# Designing a nanobody against TusB

The target is the sulfurtransferase complex subunit TusB from Methylomonas: MLHLLSQLPLQAEVFARMAPGDDIVLLDATVCGALRGHQDNRLLQQVMARACQVYAMRDMVEAYGLQAGRLLPGVEPIDYAGLVELTVKHPAIHSWC

The starting binder is a nanobody (VHH): QVQLQESGGGLVQAGGSLRLSCAASGTLSSDNYMGWYRQAPGKEREFVATIDSDGTAYYADSVKGRFTISRDNAKNTVYLQMNSLKPEDTAVYYCAVYDVELSDYYEDNRYWGQGTQVTVSS

Co-folded model of the target and the binder:
Amino acid sequence: MLHLLSQLPLQAEVFARMAPGDDIVLLDATVCGALRGHQDNRLLQQVMARACQVYAMRDMVEAYGLQAGRLLPGVEPIDYAGLVELTVKHPAIHSWC
Amino acid sequence: QVQLQESGGGLVQAGGSLRLSCAASGTLSSDNYMGWYRQAPGKEREFVATIDSDGTAYYADSVKGRFTISRDNAKNTVYLQMNSLKPEDTAVYYCAVYDVELSDYYEDNRYWGQGTQVTVSS
């Protein structure tokens, strides 16, 4: 399943629904949750330990000044082409607002 | 730093069982995941199972109901009991450790073992 997250703080209940092989995309200001040291890093690390992949939209990463080295290890910046590929990969998509 | 040593791989007939073990040496925080990935020839490494320090287990759909992961925290050892083995389970099995407190700064998320071969013949 593909999960789209657009609000902070990240909710533990939302992450509890994620299964191994799911992909997560941080949209808009949610990319700030992937700044090293942010209070929500623990939730992101726990889903990555469970074999989920976390992505952050590159344009928002740049807009918030989260240069290379400031992102939590394992979070991958993607552009809109990358997002389209994820929407093709997964039959089910869920937006969490 | 953490080093991992796998054992228990081998050749088995379809429908058979194997038990893999992986011992971790070095210091782990109290918040860690120990688990298994596998890589078949010509394919990418794929997730098999992981277990957190509280004993909560997570499985790939392809192995649910056939494989059981467990750990012994006193020995820092994770086990994978593989039952009802199929030829499709043939792969190199890698032990993996994700330490939530240690992987957030300078590491590649996980520590990896060197792998153990599992071959399932029909």

The site on TusB comprises helical residues R42, Q45, Q46, M48, A49 and R50, with loop residues P20, R36, G37, A51 and P73. Numbering is sequential along each chain and follows no antibody scheme. All structures and binding outcomes here are computed, not measured.

At the start, the binder's CDR1 places D31 in a salt bridge with target R42, and Y33 against target A49 and R50. Framework F47 rests on target P20 and A51, and CDR2 Y58 on target R50. In CDR3, Y98 covers target Q45, M48 and A49, V100 meets target Q45, and R110 hydrogen-bonds to the target backbone at M48.

Each candidate adds binder mutations to the parent sequence, meaning the best design so far.

## Candidate 1

If V100Y, D104K and R110I were made, would you predict a stronger or weaker binder? Much weaker, in the prediction.

No reliable pose emerges. In the parent, V100 lies against target Q45 and hydrogen-bonds to it through its backbone, while D104 only grazes target R36 and nearby residues. Tyrosine may crowd the helix, lysine may repel the arginine, and isoleucine cannot make R110's hydrogen bond. Any of these could contribute.

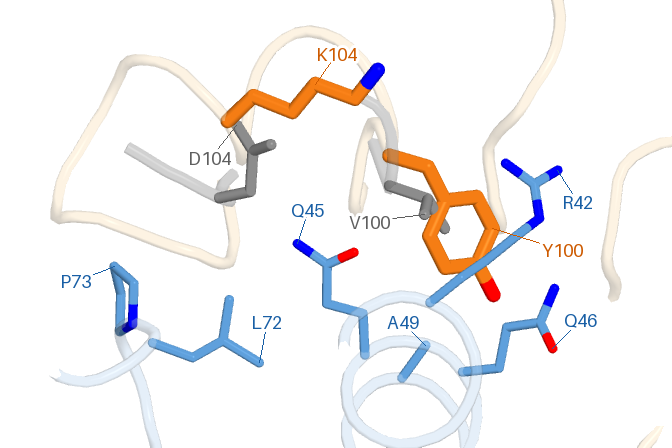
V100Y and D104K are laid onto the parent's pose near target R42, Q45 and P73, with old side chains gray, new ones orange and target residues blue. Dashes in these pictures mark polar contacts in a single prediction; the text counts only contacts that most of the models share.

## Candidate 2

Is it true that V100I, E107S and N109R would impair recognition of the target? No, predicted recognition stays about steady.

The longer I100 reaches target R42 as well as Q45, but lacks valine's backbone hydrogen bond, and binder Y98 loses target M48. Positions 107 and 109, both in CDR3, have only marginal contacts at most, before and after. The small gains and losses may cancel, and the parent stays.

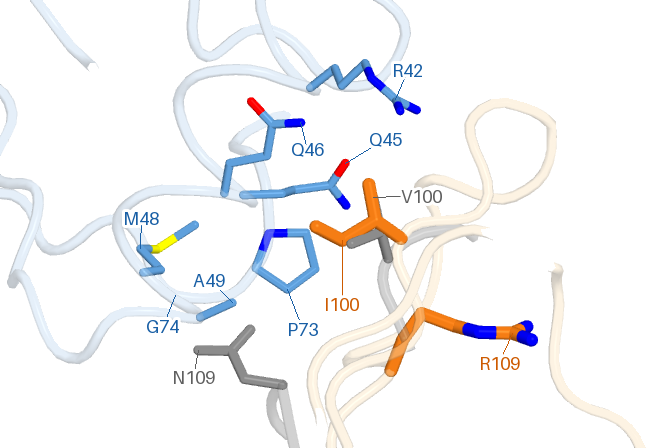
V100I and N109R are shown with target R42, Q45, M48 and P73.

## Candidate 3

Which better describes the S53T, D99N, D108N variant: a stronger binder than the parent, or a weaker one? A stronger binder, as modelled.

None of these positions holds a steady target contact in either design. Binder V100 gains target Q46 and gives up its backbone hydrogen bond to Q45. Removing two negative charges from CDR3 might change how the loop settles, but the contacts do not explain the gain. All three mutations enter the parent sequence.

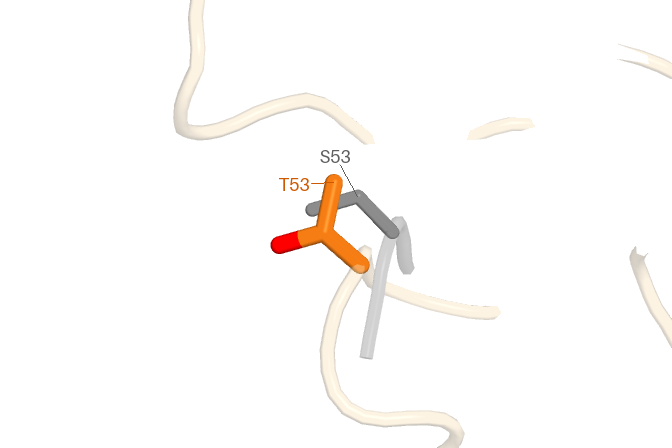
S53T is shown, with no target residue close enough to draw.

## Candidate 4

Do T56N, E101D and L102E together bring a gain of affinity? No, computed affinity is essentially unchanged.

E101's backbone hydrogen bond to target Q45 dwindles to a light touch with aspartate, while binder Y105 picks up target N41 and L72, perhaps compensating. Positions 56 and 102 find no lasting partner with either residue. The parent is kept.

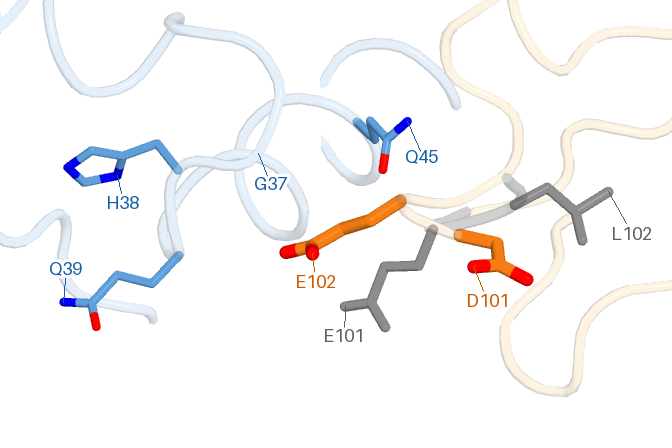
L102E and E101D are shown near target G37, H38, Q39 and Q45, with the parent laid onto the new pose.

## Candidate 5

Does the Y33D, T50L variant retain less affinity than the parent? Yes, it is predicted to retain far less.

The model cannot place this binder with confidence. In the parent, Y33 spreads its ring over target Q46, A49 and R50, and CDR2 T50 only brushes the last two. A small, charged aspartate probably cannot cover that surface, even with an arginine nearby, though the bulkier leucine could also interfere.

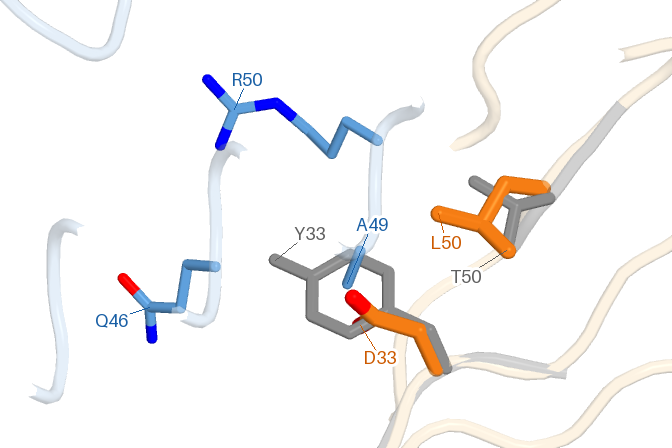
Y33D and T50L are laid onto the parent's pose beside target Q46, A49 and R50.

## Candidate 6

Relative to the parent, would Y33F, Y58F and Y106S be expected to raise or lower binding? Lower it sharply, most likely.

The predicted pose becomes uncertain. Y33 and Y58 both lie against target R50 in the parent, and phenylalanine keeps their rings while removing their hydroxyls. Those hydroxyls may matter, but so may the ring of CDR3 Y106, despite its faint contact with target R36.

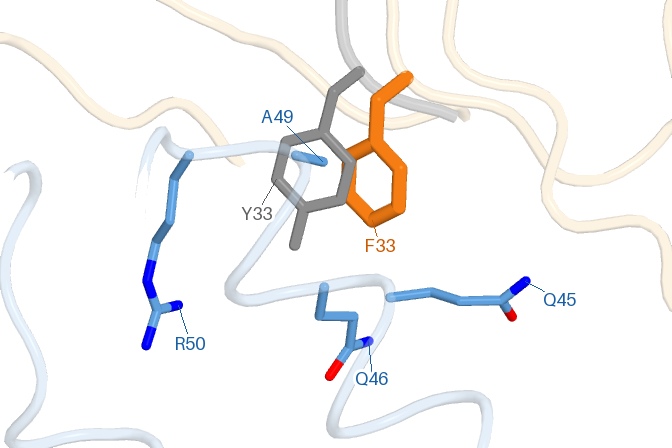
Y33F is shown with target Q45, Q46, A49 and R50.

## Candidate 7

If Y58R, Y59G and E107D were made, would you expect a stronger or weaker binder? A far weaker one is predicted.

No dependable complex forms in the model. Y58R replaces a ring resting on target R50 with a like charge. Y59 and E107 only skim target P20 and P73, respectively, although glycine at 59 could loosen the strand carrying position 58.

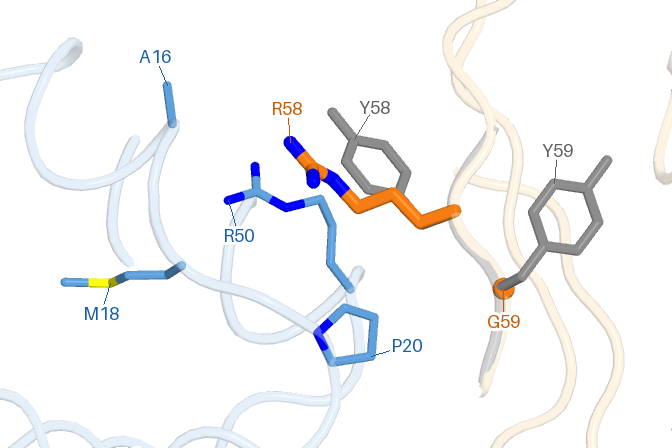
Y58R and Y59G are laid onto the parent's pose near target P20 and R50.

## Candidate 8

Suppose someone claims that L102D and R110W would impair recognition. True? Not true; predicted recognition improves.

Where L102 had no steady partner, D102 forms a salt bridge with target R42. The longer glutamate in candidate 4 made no such bridge, so geometry may count alongside charge. W110 trades arginine's hydrogen bond to the target M48 backbone for contact with target A49, whose small nonpolar side chain suits a broad ring. Either change could drive the gain, and both join the parent sequence.

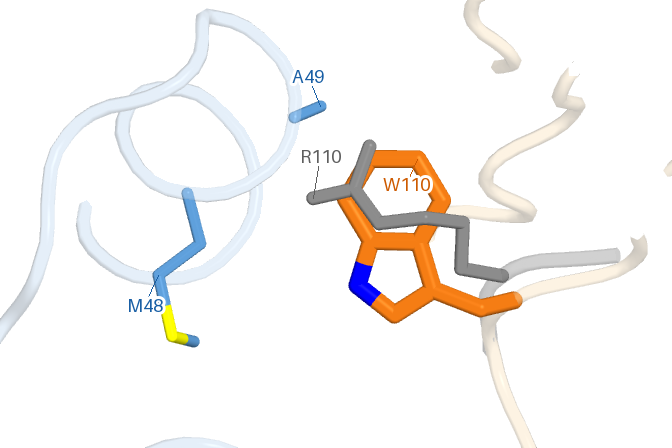
R110W is shown with target M48 and A49.

## Candidate 9

Is the Y58V, Y106S variant better described as stronger or weaker than the parent? Much weaker, according to the model.

It yields no trustworthy pose. Valine is probably too short to replace Y58's flat face against target R50. Y106 only grazes target R36 and P73, but Y106S also appears in candidate 6, so it cannot be ruled out as a cause.

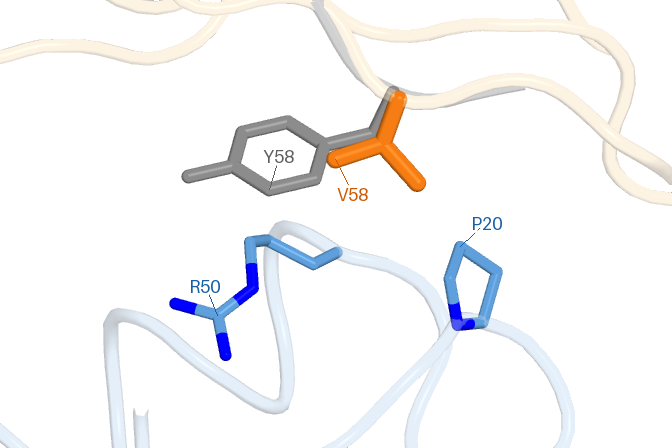
Y58V is laid onto the parent's pose near target P20 and R50.

## Candidate 10

Is N99L with V100I and D104G a gain-of-affinity combination? Yes, predicted affinity improves.

I100 adds target Q46 to valine's contacts with R42 and Q45. G104 makes a backbone hydrogen bond to target R36, which aspartate scarcely reached; glycine's flexibility may let the loop approach more closely. L99 loses asparagine's slight touch on target Q45, and binder D31 loses a hydrogen bond to target Q46. The credit cannot be divided, and all three mutations are carried forward.

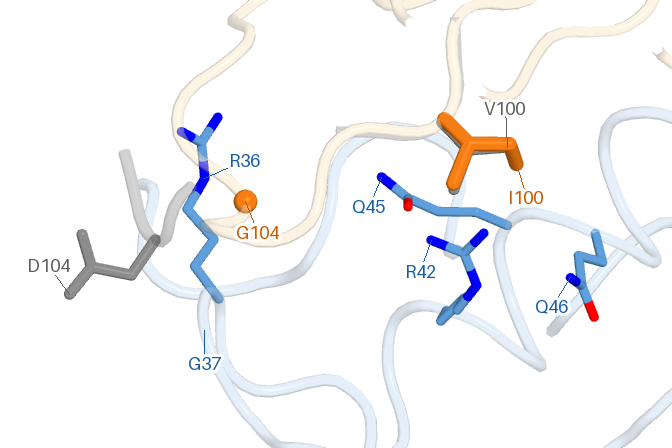
V100I and D104G are shown with target R36, G37, R42, Q45 and Q46.

## Candidate 11

Does the I100L, G104P, Y106G variant hold less affinity than the parent? Yes, its computed affinity is lower.

Leucine, branched differently from isoleucine, keeps only target Q46. Proline, rigid and lacking a backbone NH, loses the hydrogen bond to target R36, while position 106 remains peripheral. The salt bridges from binder D102 to target R42 and binder E107 to target R36 also vanish, suggesting that CDR3 has shifted.

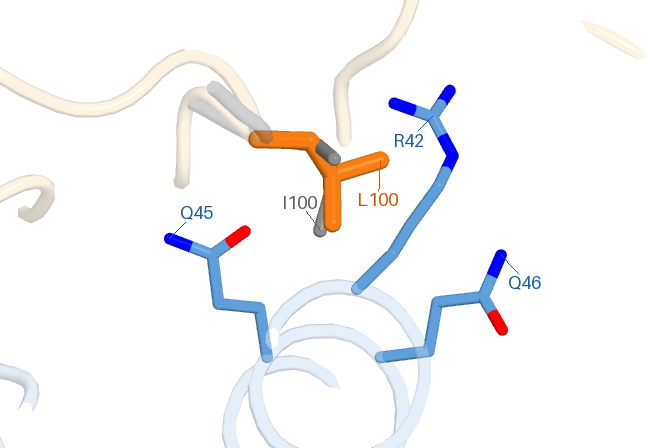
I100L is shown with target R42, Q45 and Q46.

## Candidate 12

Would Y33Q, S103V and E107Q be expected to raise or lower binding relative to the parent? Most likely lower it, and by a lot.

Q33 keeps target A49 but loses Q46 and R50, and neutral Q107 gives up the salt bridge to target R36. V103, like the serine before it, only skims the region around target G37. A new hydrogen bond from binder Y58 to target R50 apparently cannot offset these losses.

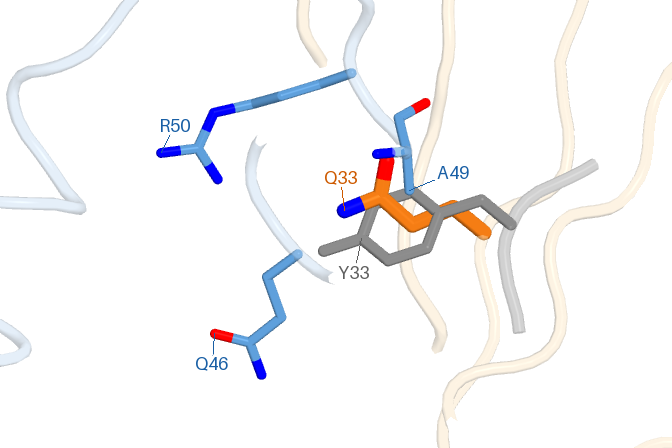
Y33Q is shown with target Q46, A49 and R50.

## Candidate 13

With Y58N and I100E, would you predict a stronger or weaker binder? The prediction is far weaker.

The binder has no well-defined placement. Asparagine removes the ring against target R50, and glutamate puts a charge where isoleucine nestles among target R42, Q45 and Q46. That spot may prefer a nonpolar group against the stems of these side chains, but Y58N alone could account for the drop.

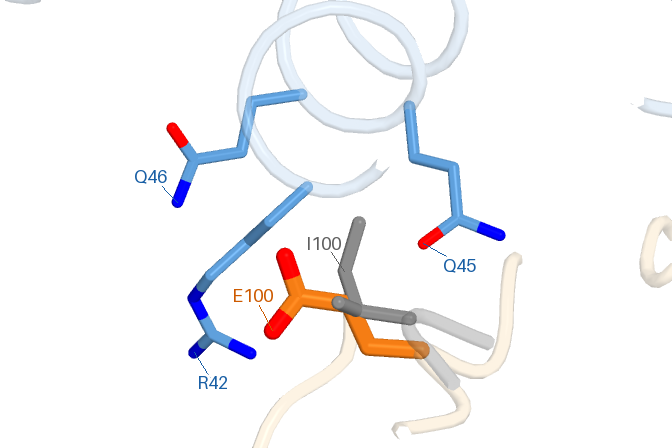
I100E is laid onto the parent's pose beside target R42, Q45 and Q46.

## Candidate 14

True or false: Y33F, Y58E and Y98V would impair recognition? True, predicted recognition is badly impaired.

The binder adopts a different pose, with F33 on target R70, E58 on target A68 and V98 on target L35. The parent's three tyrosines cover target Q45, Q46, A49 and R50, so changing them together plausibly removes what holds the nanobody on that helix.

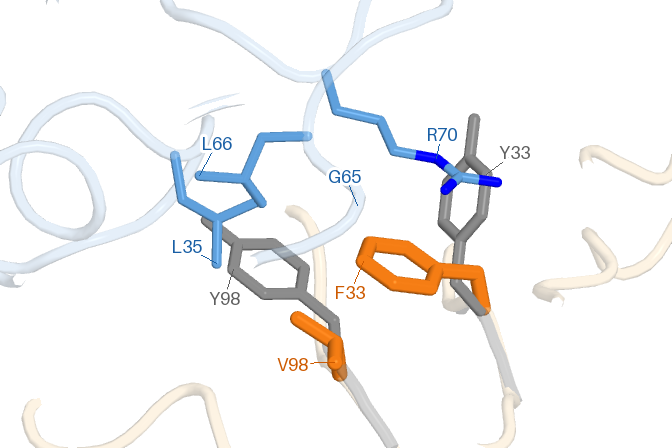
Y33F and Y98V are shown near target L35, G65, L66 and R70, with the parent laid onto the new pose.

## Candidate 15

Which fits the D31E, Y33W, Y105K variant, stronger than the parent or weaker? Far weaker, as computed.

No convincing pose is found. Glutamate keeps D31's charge but may misalign its salt bridge with target R42. Tryptophan may not fit Y33's place over target Q46, A49 and R50. Lysine brings positive charge to a CDR3 position that grazes target R36.

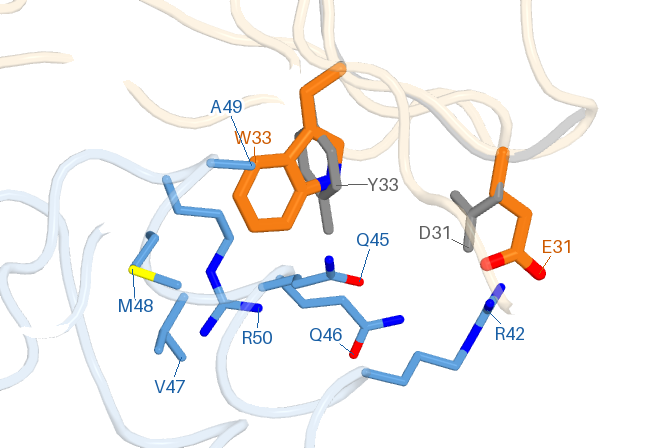
Y33W and D31E are laid onto the parent's pose near target R42, Q46, A49 and R50.

## Candidate 16

Do T53S, I100V and Y106R amount to a gain of affinity? No, modelled affinity stays about the same.

V100 meets the same target residues as isoleucine, R42, Q45 and Q46, and binder D31 regains its hydrogen bond to target Q46. Position 53 stays out of contact, and R106 brushes target R36 and P73 as tyrosine did. Position 100 seems to accept either valine or isoleucine, and the parent stands.

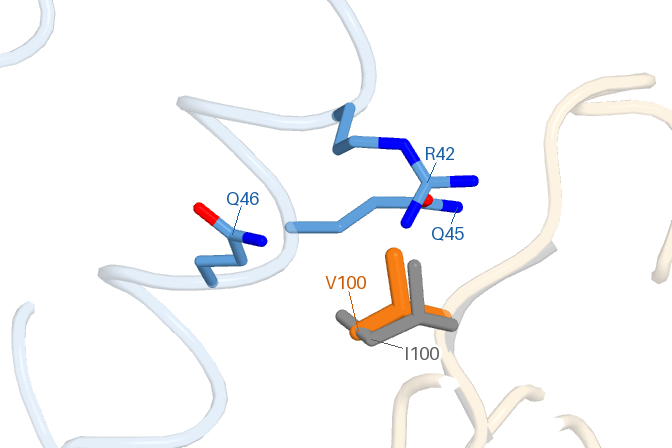
I100V is shown with target R42, Q45 and Q46.

## The best design

Candidate 10 is the best overall, with a confidently modelled interface and far better predicted binding than the start. It carries the net mutations S53T, D99L, V100I, L102D, D104G, D108N and R110W.

Its sequence is: QVQLQESGGGLVQAGGSLRLSCAASGTLSSDNYMGWYRQAPGKEREFVATIDTDGTAYYADSVKGRFTISRDNAKNTVYLQMNSLKPEDTAVYYCAVYLIEDSGYYENNWYWGQGTQVTVSS

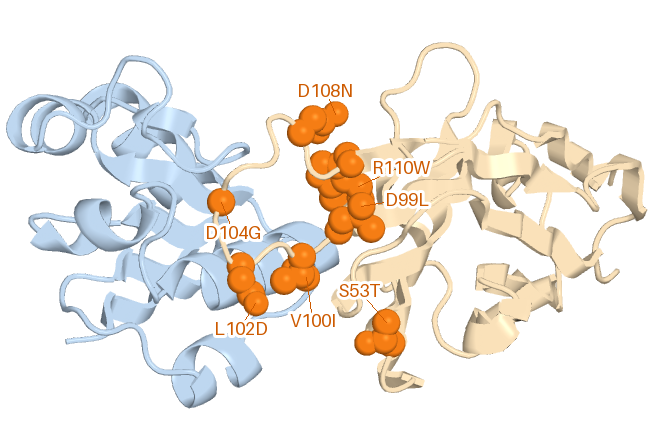
The whole final complex shows the target in pale blue, the binder in pale orange and side chains that differ from the start as orange spheres.

## What TusB wants from a binder

Because the mutations come in groups, preferences at single positions are inferences.

The predictions favor aromatic cover for the target helix: binder Y33 over Q46, A49 and R50, Y58 on R50, Y98 on Q45 and A49, and W110 on A49. Binder F47, never varied, covers target P20 and A51. Every candidate that alters Y33 or Y58 has far weaker predicted binding, even with another aromatic in their place.

They also favor well-placed acids, with binder D31 and D102 facing target R42 and binder E107 facing target R36. Binder position 100 suits isoleucine or valine, and the backbones of binder E101 and G104 supply hydrogen bonds to target Q45 and R36, respectively.

On these predictions, avoid replacing the interface tyrosines, putting a bulky or charged residue at 100, stiffening 104 with proline, or neutralizing the acids that pair with the target's arginines.